Side-chain swaps in a minibinder against a Chitinophaga transcriptional regulator

The target was a helix-turn-helix transcriptional regulator from Chitinophaga, or possibly one domain of it. Its site was a largely helical stretch near the C-terminus, where leucines and isoleucines lay among polar residues.

Target sequence: MKINYSSTLSWLRKRKCYTQQQVADYVHVSRPTYVSWEQNTGDLPLSKMVLLAQLYELSLTQFVNLILAENDIHPAEQAQGEILLMNISKDIAQIKELLSNASQTPPTIE

Starting binder, a two-helix design of 76 residues: PTVEEAEDSIMRRFNGNDEELQSLIAQIEALVAESGDDAELARRKALLRFARRVLRRNRRHRDGFASKVAKRRAAQ

Predicted starting complex, target first:
């Protein structure tokens, strides 16, 4: 069974504006090896999926769901939508934390 | 859950974020209006700008998602 990774890897990389060399360096492979994953000619090992998920600040499940969506096993809009919602949820949590601090009187010199 | 149910759930979450962000922005606006010193005012204004940017991003993501769903459903 052949698994395609091309669209997933390109979408994630372009969102971060990384070069193929930068991603290859992060996951400890040669640039040609990484390019083979983006061209669907090489197999992407699970250990490298873990590193890619870490690079893009995704859970392994979120990363794999993007791959499954590319291979028509999981809905594509749902997989991408979940990631965008997660990023907004992180920002909302940060706003709440900063708002709590902004409402507090900081300690003064006494 | 069906594909449509999952899509509807995601739309509800984007809309829930919109409501929550509007509430947070109103709270921050109130804090800016009652600010005491310049450092406090600057921090609250920076937070307000950040919260407004997040609201715009959520709306952009929601509108993009809704457009893709509408196109997919129309093709069925």
């Amino acid at each position: 069974m052949k698994i395609n990774y091309s669209s997933t890897l390109s979408w994630l990389r372009k969102r971060k504006c990384y070069t193929q060399q930068q991603v290859a360096d992060y996951v400890h492979v040669s640039r040609p090896t990484y390019v083979s994953w983006e061209q669907n000619t090489g197999d992407l090992p699970l250990s490298k999926m873990v590193l890619l998920a870490q690079l893009y600040e995704l859970s392994l499940t979120q990363f794999v769901n993007l791959i499954l969506a590319e291979n028509d096993i999981h809905p594509a809009e749902q997989a991408q939508g979940e990631i965008l919602l997660m990023n907004i949820s992180k920002d909302i949590a940060q706003i709440k934390e900063l708002l709590s601090n902004a409402s507090q009187t900081p300690p003064t010199i006494e | 859950p069906t594909v449509e149910e999952a899509e509807d759930s995601i739309m509800r979450r984007f809309n829930g974020n919109d409501e929550e962000l509007q509430s947070l922005i109103a709270q921050i606006e109130a804090l800016v209006a009652e600010s005491g010193d310049d450092a406090e005012l600057a921090r609250r204004k920076a937070l307000l700008r950040f919260a407004r940017r997040v609201l715009r991003r959520n709306r952009r993501h929601r509108d993009g998602f809704a457009s893709k769903v509408a196109k997919r459903r129309a093709a069925q």

All structures and changes in binding described here were computed, and none was measured. Each mutant was compared with the parent, meaning the best design up to that point. Swapped positions belong to the binder, and the residues they touch belong to the target.

1. The mutant carried Q to I at position 27, L to F at 47 and N to Q at 58. Q27 had touched L99, L47 had rested on I95, L98 and L99, and N58 had met I88. Next to the parent, it was predicted to bind far worse. No reliable complex emerged. Phenylalanine may have crowded the hydrophobic patch that leucine fitted.

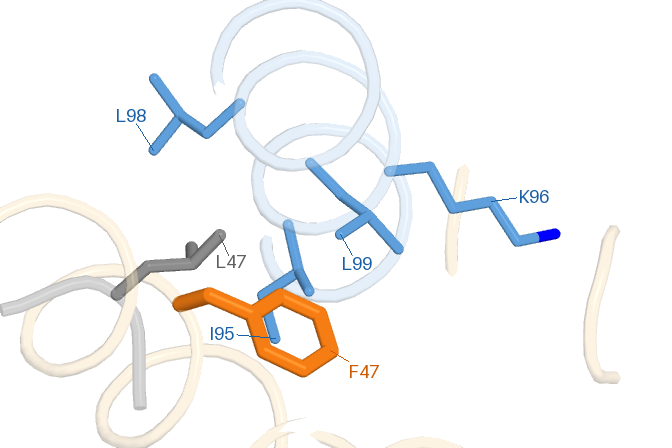
L to F at 47, overlaid on the parent's pose by target I95, L98 and L99, with the old side chain gray, the new orange and the target blue. In every panel, a dashed line is a polar contact in that particular model; some don't hold up in repeat predictions, and the text doesn't count them.

2. The swaps were R to I at position 13, E to A at 20, R to S at 44 and F to H at 65. R13 and E20 had formed salt bridges with E82 and K96, R44 had hydrogen-bonded to the A102 backbone, and F65 had touched E77. The model indicated greatly impaired binding. The pose was uncertain, perhaps because several polar anchors were removed together.

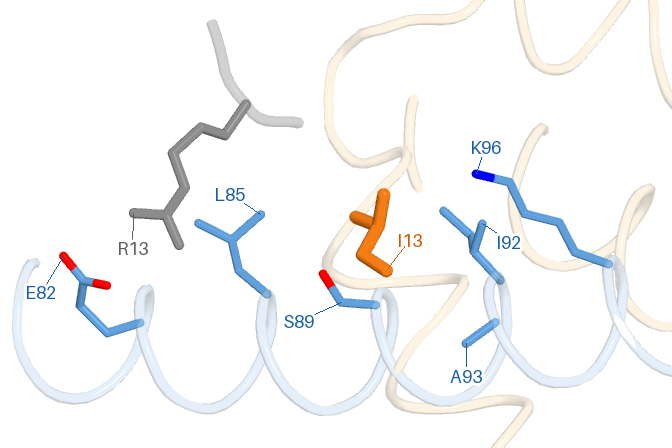
R to I at 13, overlaid on the parent's pose near target E82 and L85.

3. This mutant combined N to F at position 17, R to K at 57 and R to Y at 72. N17 had touched I88 and I92, R57 had paired with D91, and R72 had grazed E77. It was a stronger predicted binder and became the parent. F17 spread across L85, I88, S89 and I92, K57 kept the salt bridge and added I88, and Y72 made no lasting contact. Covering a hydrophobic surface with an aromatic ring plausibly helped, although that swap was not isolated.

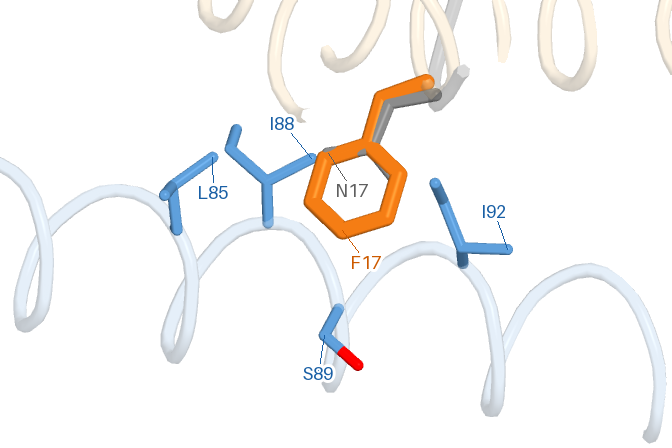
N to F at 17, with target L85, I88, S89 and I92.

4. The swaps were E to W at position 40, F to A at 50 and K to R at 57. E40 had been free, F50 had lain on Q94 and I95, and K57 had engaged I88 and D91. They were expected to leave binding about as it was, so the parent stayed. W40 hydrogen-bonded to the Q104 backbone and covered T105 to P107, possibly offsetting the packing lost with A50. R57 reproduced the lysine's contacts.

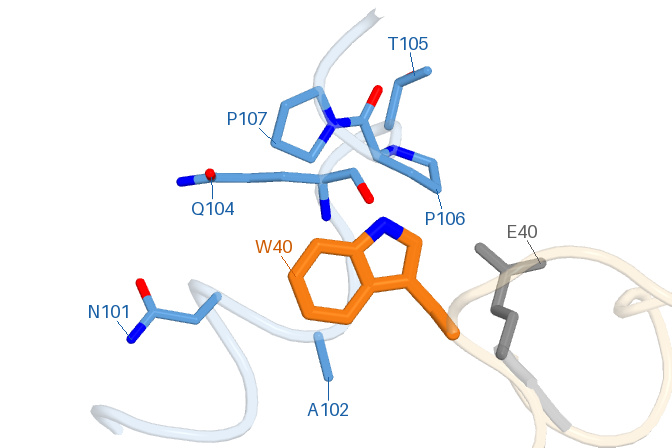
E to W at 40, with target Q104 to P107.

5. The mutant carried F to T at position 17, L to F at 24, L to P at 47 and K to F at 68. F17 had spanned the face from L85 to I92, L24 had met I95 and K96, L47 had sat on I95, L98 and L99, and K68 had touched E77. Against the parent, its modelled binding was far worse. No dependable pose was found. Proline probably disrupted the second helix, while threonine offered much less nonpolar surface.

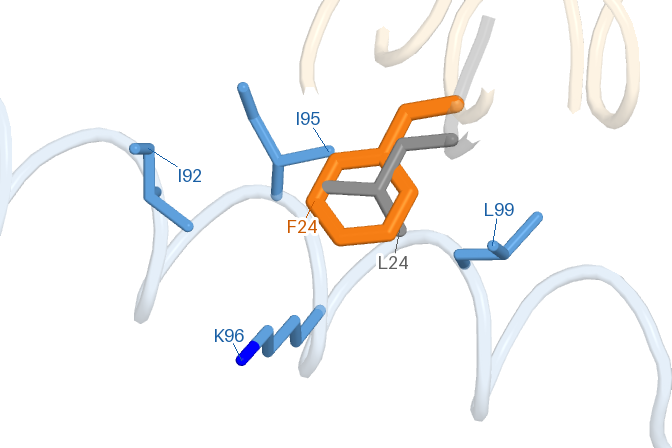
L to F at 24, with target I92, I95, K96 and L99.

6. The swaps were I to L at position 10, L to F at 47 and V to F at 54. I10 had touched Q78, E82 and L85, L47 the patch around L98, and V54 had met I88, D91 and I95. The model indicated severely impaired binding. The complex was poorly defined, suggesting that these central positions lacked room for rings.

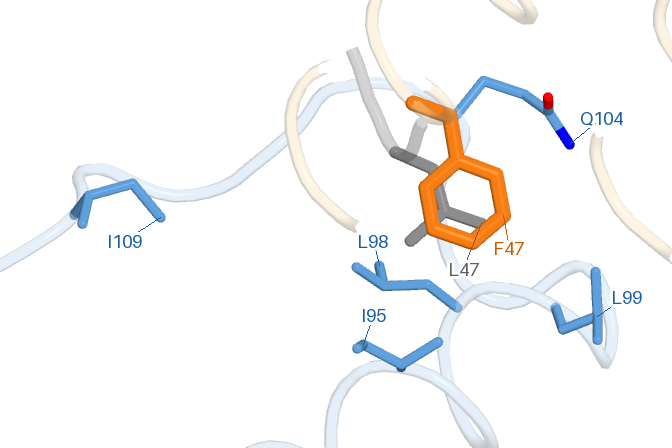
L to F at 47, with target I95, L98 and L99.

7. This mutant combined L to V at position 21, I to L at 28, R to Y at 44 and K to R at 57. L21 had touched I92, I28 had skimmed I95 and L99, R44 had bonded to A102, and K57 to D91. It was a weaker predicted binder. Y44 traded the hydrogen bond for packing on L99 and A102, while V21 and R57 kept their partners. Binder L47 and A51 lost I95, so a loosened core may have been responsible.

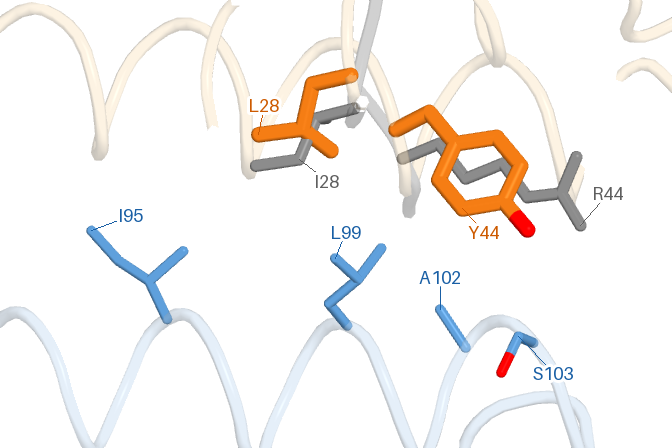
R to Y at 44 and I to L at 28, with target I95, L99 and A102.

8. The swaps were R to K at position 13, F to I at 17, R to S at 43 and H to M at 61. R13 had paired with E82, F17 had covered L85 to I92, R43 had touched P106, and H61 had met L84 and I88. They were expected to weaken binding. K13 missed E82, I17 lost L85 and S89, and S43 lost P106, whereas M61 kept its contacts. The shorter reach at 13 and 17 was a likely cause.

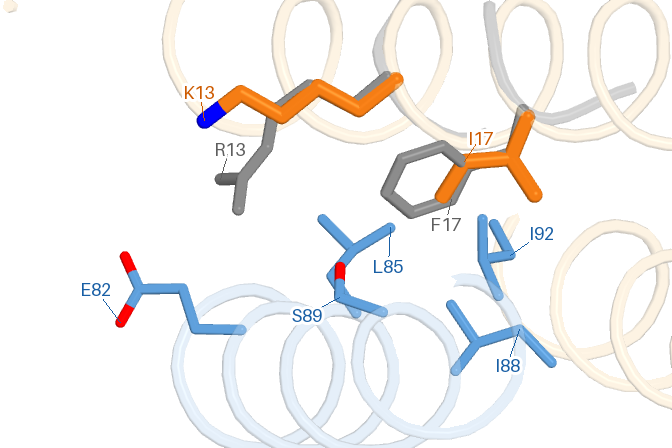
F to I at 17 and R to K at 13, with target E82, L85, I88 and I92.

9. The mutant carried A to V at position 6, E to D at 7, E to A at 19 and H to N at 61. A6 had touched Q78, H61 had met L84 and I88, and neither glutamate had a steady partner. It was predicted to bind better than the parent and replaced it. D7 hydrogen-bonded to H74 and Q78, V6 stayed on Q78, A19 remained free and N61 kept only L84. Binder V3 gained a backbone hydrogen bond to Q78, and binder K71 paired with target D72. Firmer anchoring at this end may explain the gain.

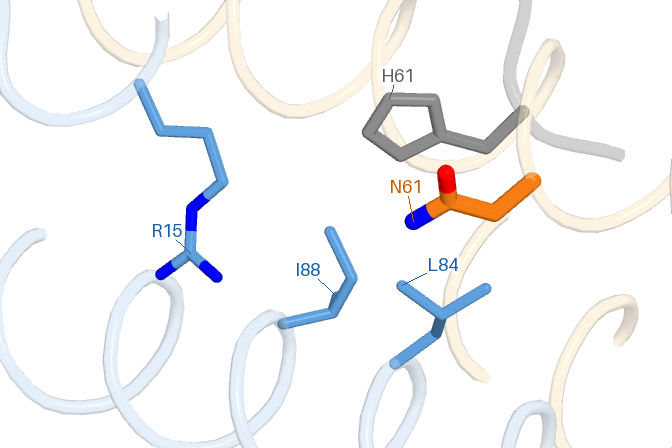
H to N at 61, with target L84 and I88.

10. The swaps were L to N at position 21, R to N at 44 and Y to H at 72. L21 had touched I92, R44 had bonded to A102, and Y72 now rested on H74. The model indicated essentially unaltered binding, and the parent was retained. N21 and H72 kept their partners, while N44 merely brushed A102. The backbone hydrogen bond thus seemed dispensable here.

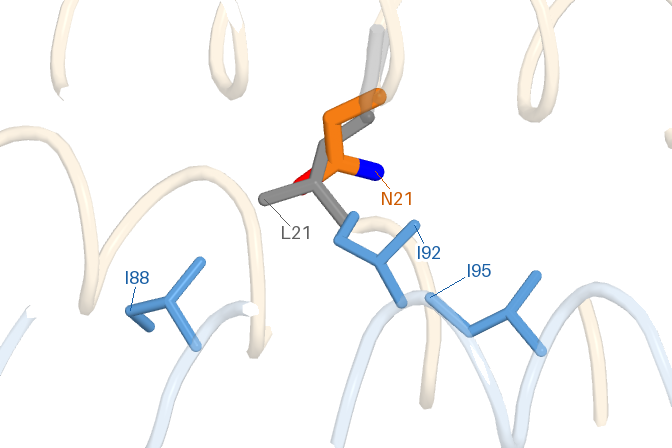
L to N at 21, with target I88, I92 and I95.

11. This mutant combined V to A at position 3, F to V at 17 and K to R at 68. V3 had bonded to Q78, F17 had covered L85 to I92, and K68 had engaged E77 and Q80. It was computed to be a weaker binder. A3 preserved the backbone bond, but V17 reached only I92 and R68 drifted from its partners. Reduced hydrophobic cover probably contributed.

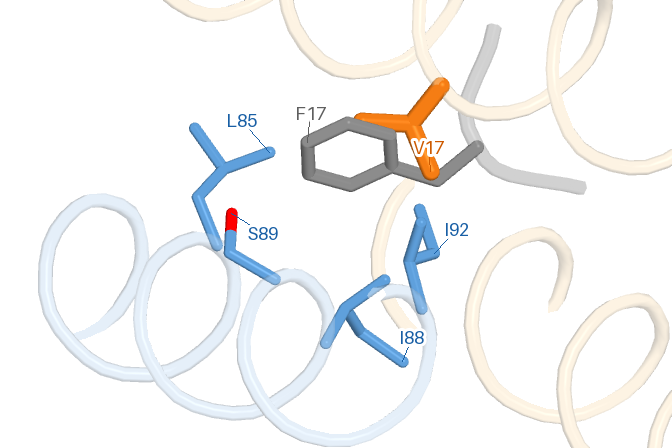
F to V at 17, with target L85, I88, S89 and I92.

12. The swaps were I to A at position 10, R to I at 13, F to D at 14 and A to G at 51. I10 had touched Q78, R13 had held E82 and L85, F14 had lain on L84 and L85, and A51 on I95. They were expected to weaken binding greatly. No credible pose remained. Aspartate likely put a charge against leucines, and glycine tends to destabilize helices.

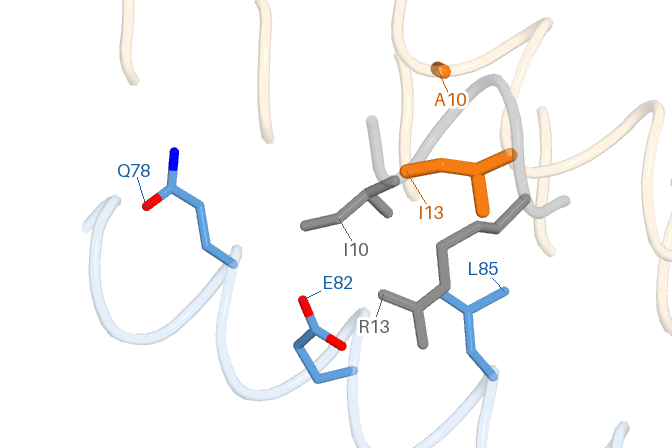
R to I at 13 and I to A at 10, overlaid on the parent's pose by target Q78, E82 and L85.

13. The mutant carried D to S at position 7, L to V at 31 and K to N at 57. D7 had bonded to H74 and Q78, L31 had touched A102 and S103, and K57 had engaged I88 and D91. Relative to the parent, predicted binding was worse. The new side chains only grazed the target, and losing the hydrogen bonds and salt bridge plausibly mattered.

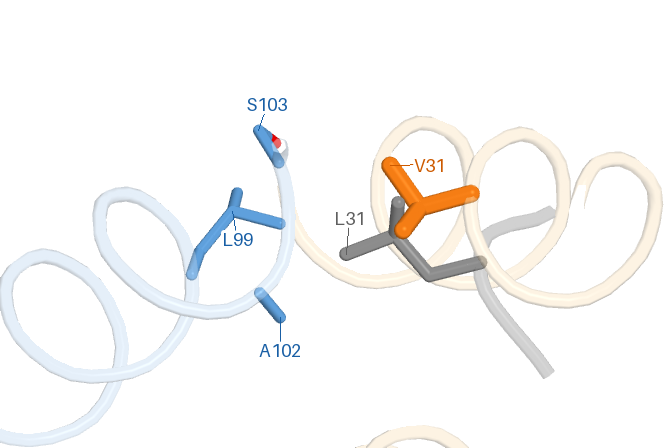
L to V at 31, with target L99, A102 and S103.

14. The swaps were V to T at position 3, E to S at 20 and F to M at 65. V3 had bonded to Q78, E20 had paired with K96, and F65 had skimmed E77, Q78 and G81. The model indicated little change in binding, leaving the parent in place. T3 kept the backbone bond, S20 lost K96, and M65 settled on E77 and Q78. The salt bridge was apparently minor or compensated.

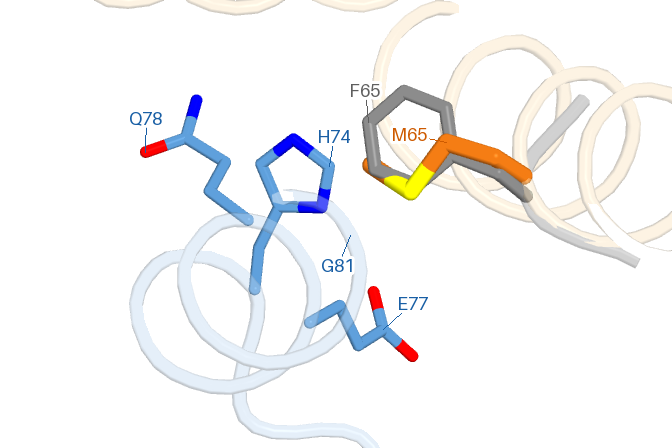
F to M at 65, with target E77, Q78 and G81.

15. This mutant combined I to T at position 10, E to K at 20 and V to S at 54. I10 had touched Q78, E20 had paired with K96, and V54 had sat among I88, D91 and I95. It was a far weaker predicted binder. Its placement was unresolved. Serine probably suited the isoleucines poorly, and K20 may have repelled target K96.

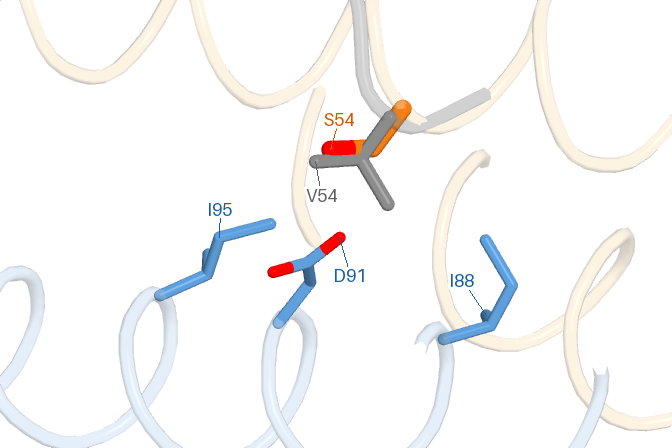
V to S at 54, overlaid on the parent's pose by target I88, D91 and I95.

16. The swaps were R to V at position 13, F to L at 17, F to L at 65 and K to H at 71. R13 had paired with E82, F17 had covered L85 to I92, F65 had lightly met E77, and K71 had paired with D72. They were expected to weaken binding. L65 touched E77, but both salt bridges vanished, L17 missed L85 and S89, and binder V3 and D7 lost their hydrogen bonds. These losses probably acted together.

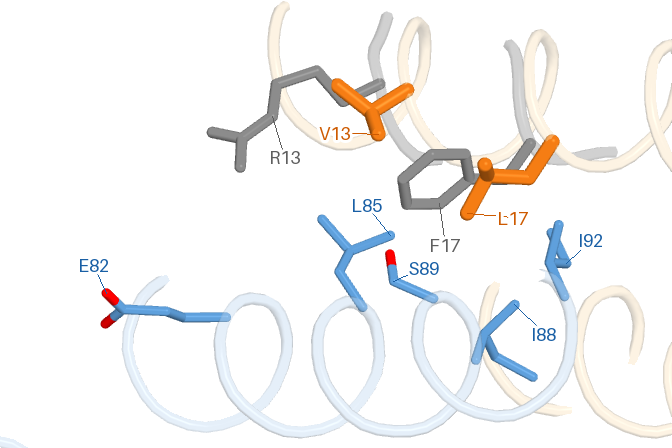
F to L at 17 and R to V at 13, with target E82, L85, I88 and I92.

17. The mutant carried L to W at position 31, R to H at 44, A to K at 51 and N to V at 61. L31 had touched A102 and S103, R44 had bonded to A102, A51 had faced I95, and N61 had met L84. Beside the parent, it was predicted to bind far worse. No trustworthy complex was obtained. Lysine may not have fitted against I95, and tryptophan may have added crowding.

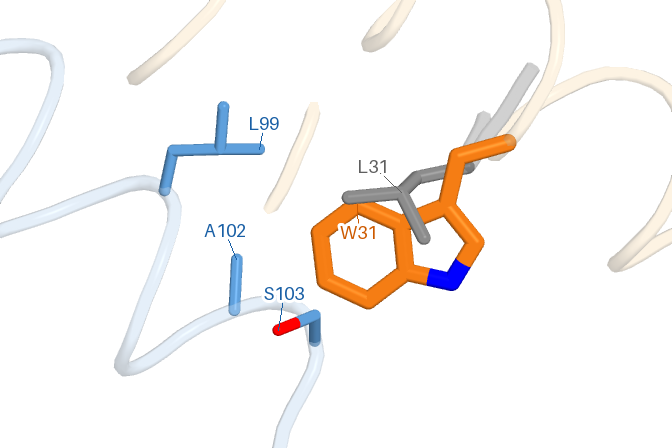
L to W at 31, overlaid on the parent's pose by target L99, A102 and S103.

The best design was mutant 9, which also retained the swaps of mutant 3. It was predicted to bind better than the start, with a confidently modelled interface.

Final sequence: PTVEEVDDSIMRRFNGFDAELQSLIAQIEALVAESGDDAELARRKALLRFARRVLRKNRRNRDGFASKVAKYRAAQ

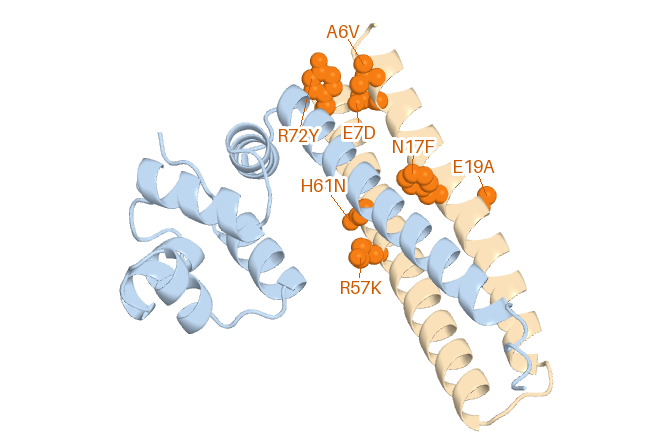
The final complex, with the target pale blue, the binder pale orange and side chains differing from the start as orange spheres.

Because swaps always came in groups, each preference remained an inference. The predictions favored covering the target's hydrophobic stripe, from L84 to L99, with phenylalanine at binder positions 14 and 17, leucine at 24 and 47, alanine at 51 and valine at 54. Around it, they favored I10 against target Q78, D7 bonding to target H74 and Q78, R13 reaching target E82, and lysine or arginine at 57 facing target D91. Binder positions 21, 44, 65 and 72 accepted some changes. The predictions argued against smaller residues at 17, rings or proline at 47, bulky or polar residues at 54, and charges facing the hydrophobic stripe from 14 or 51.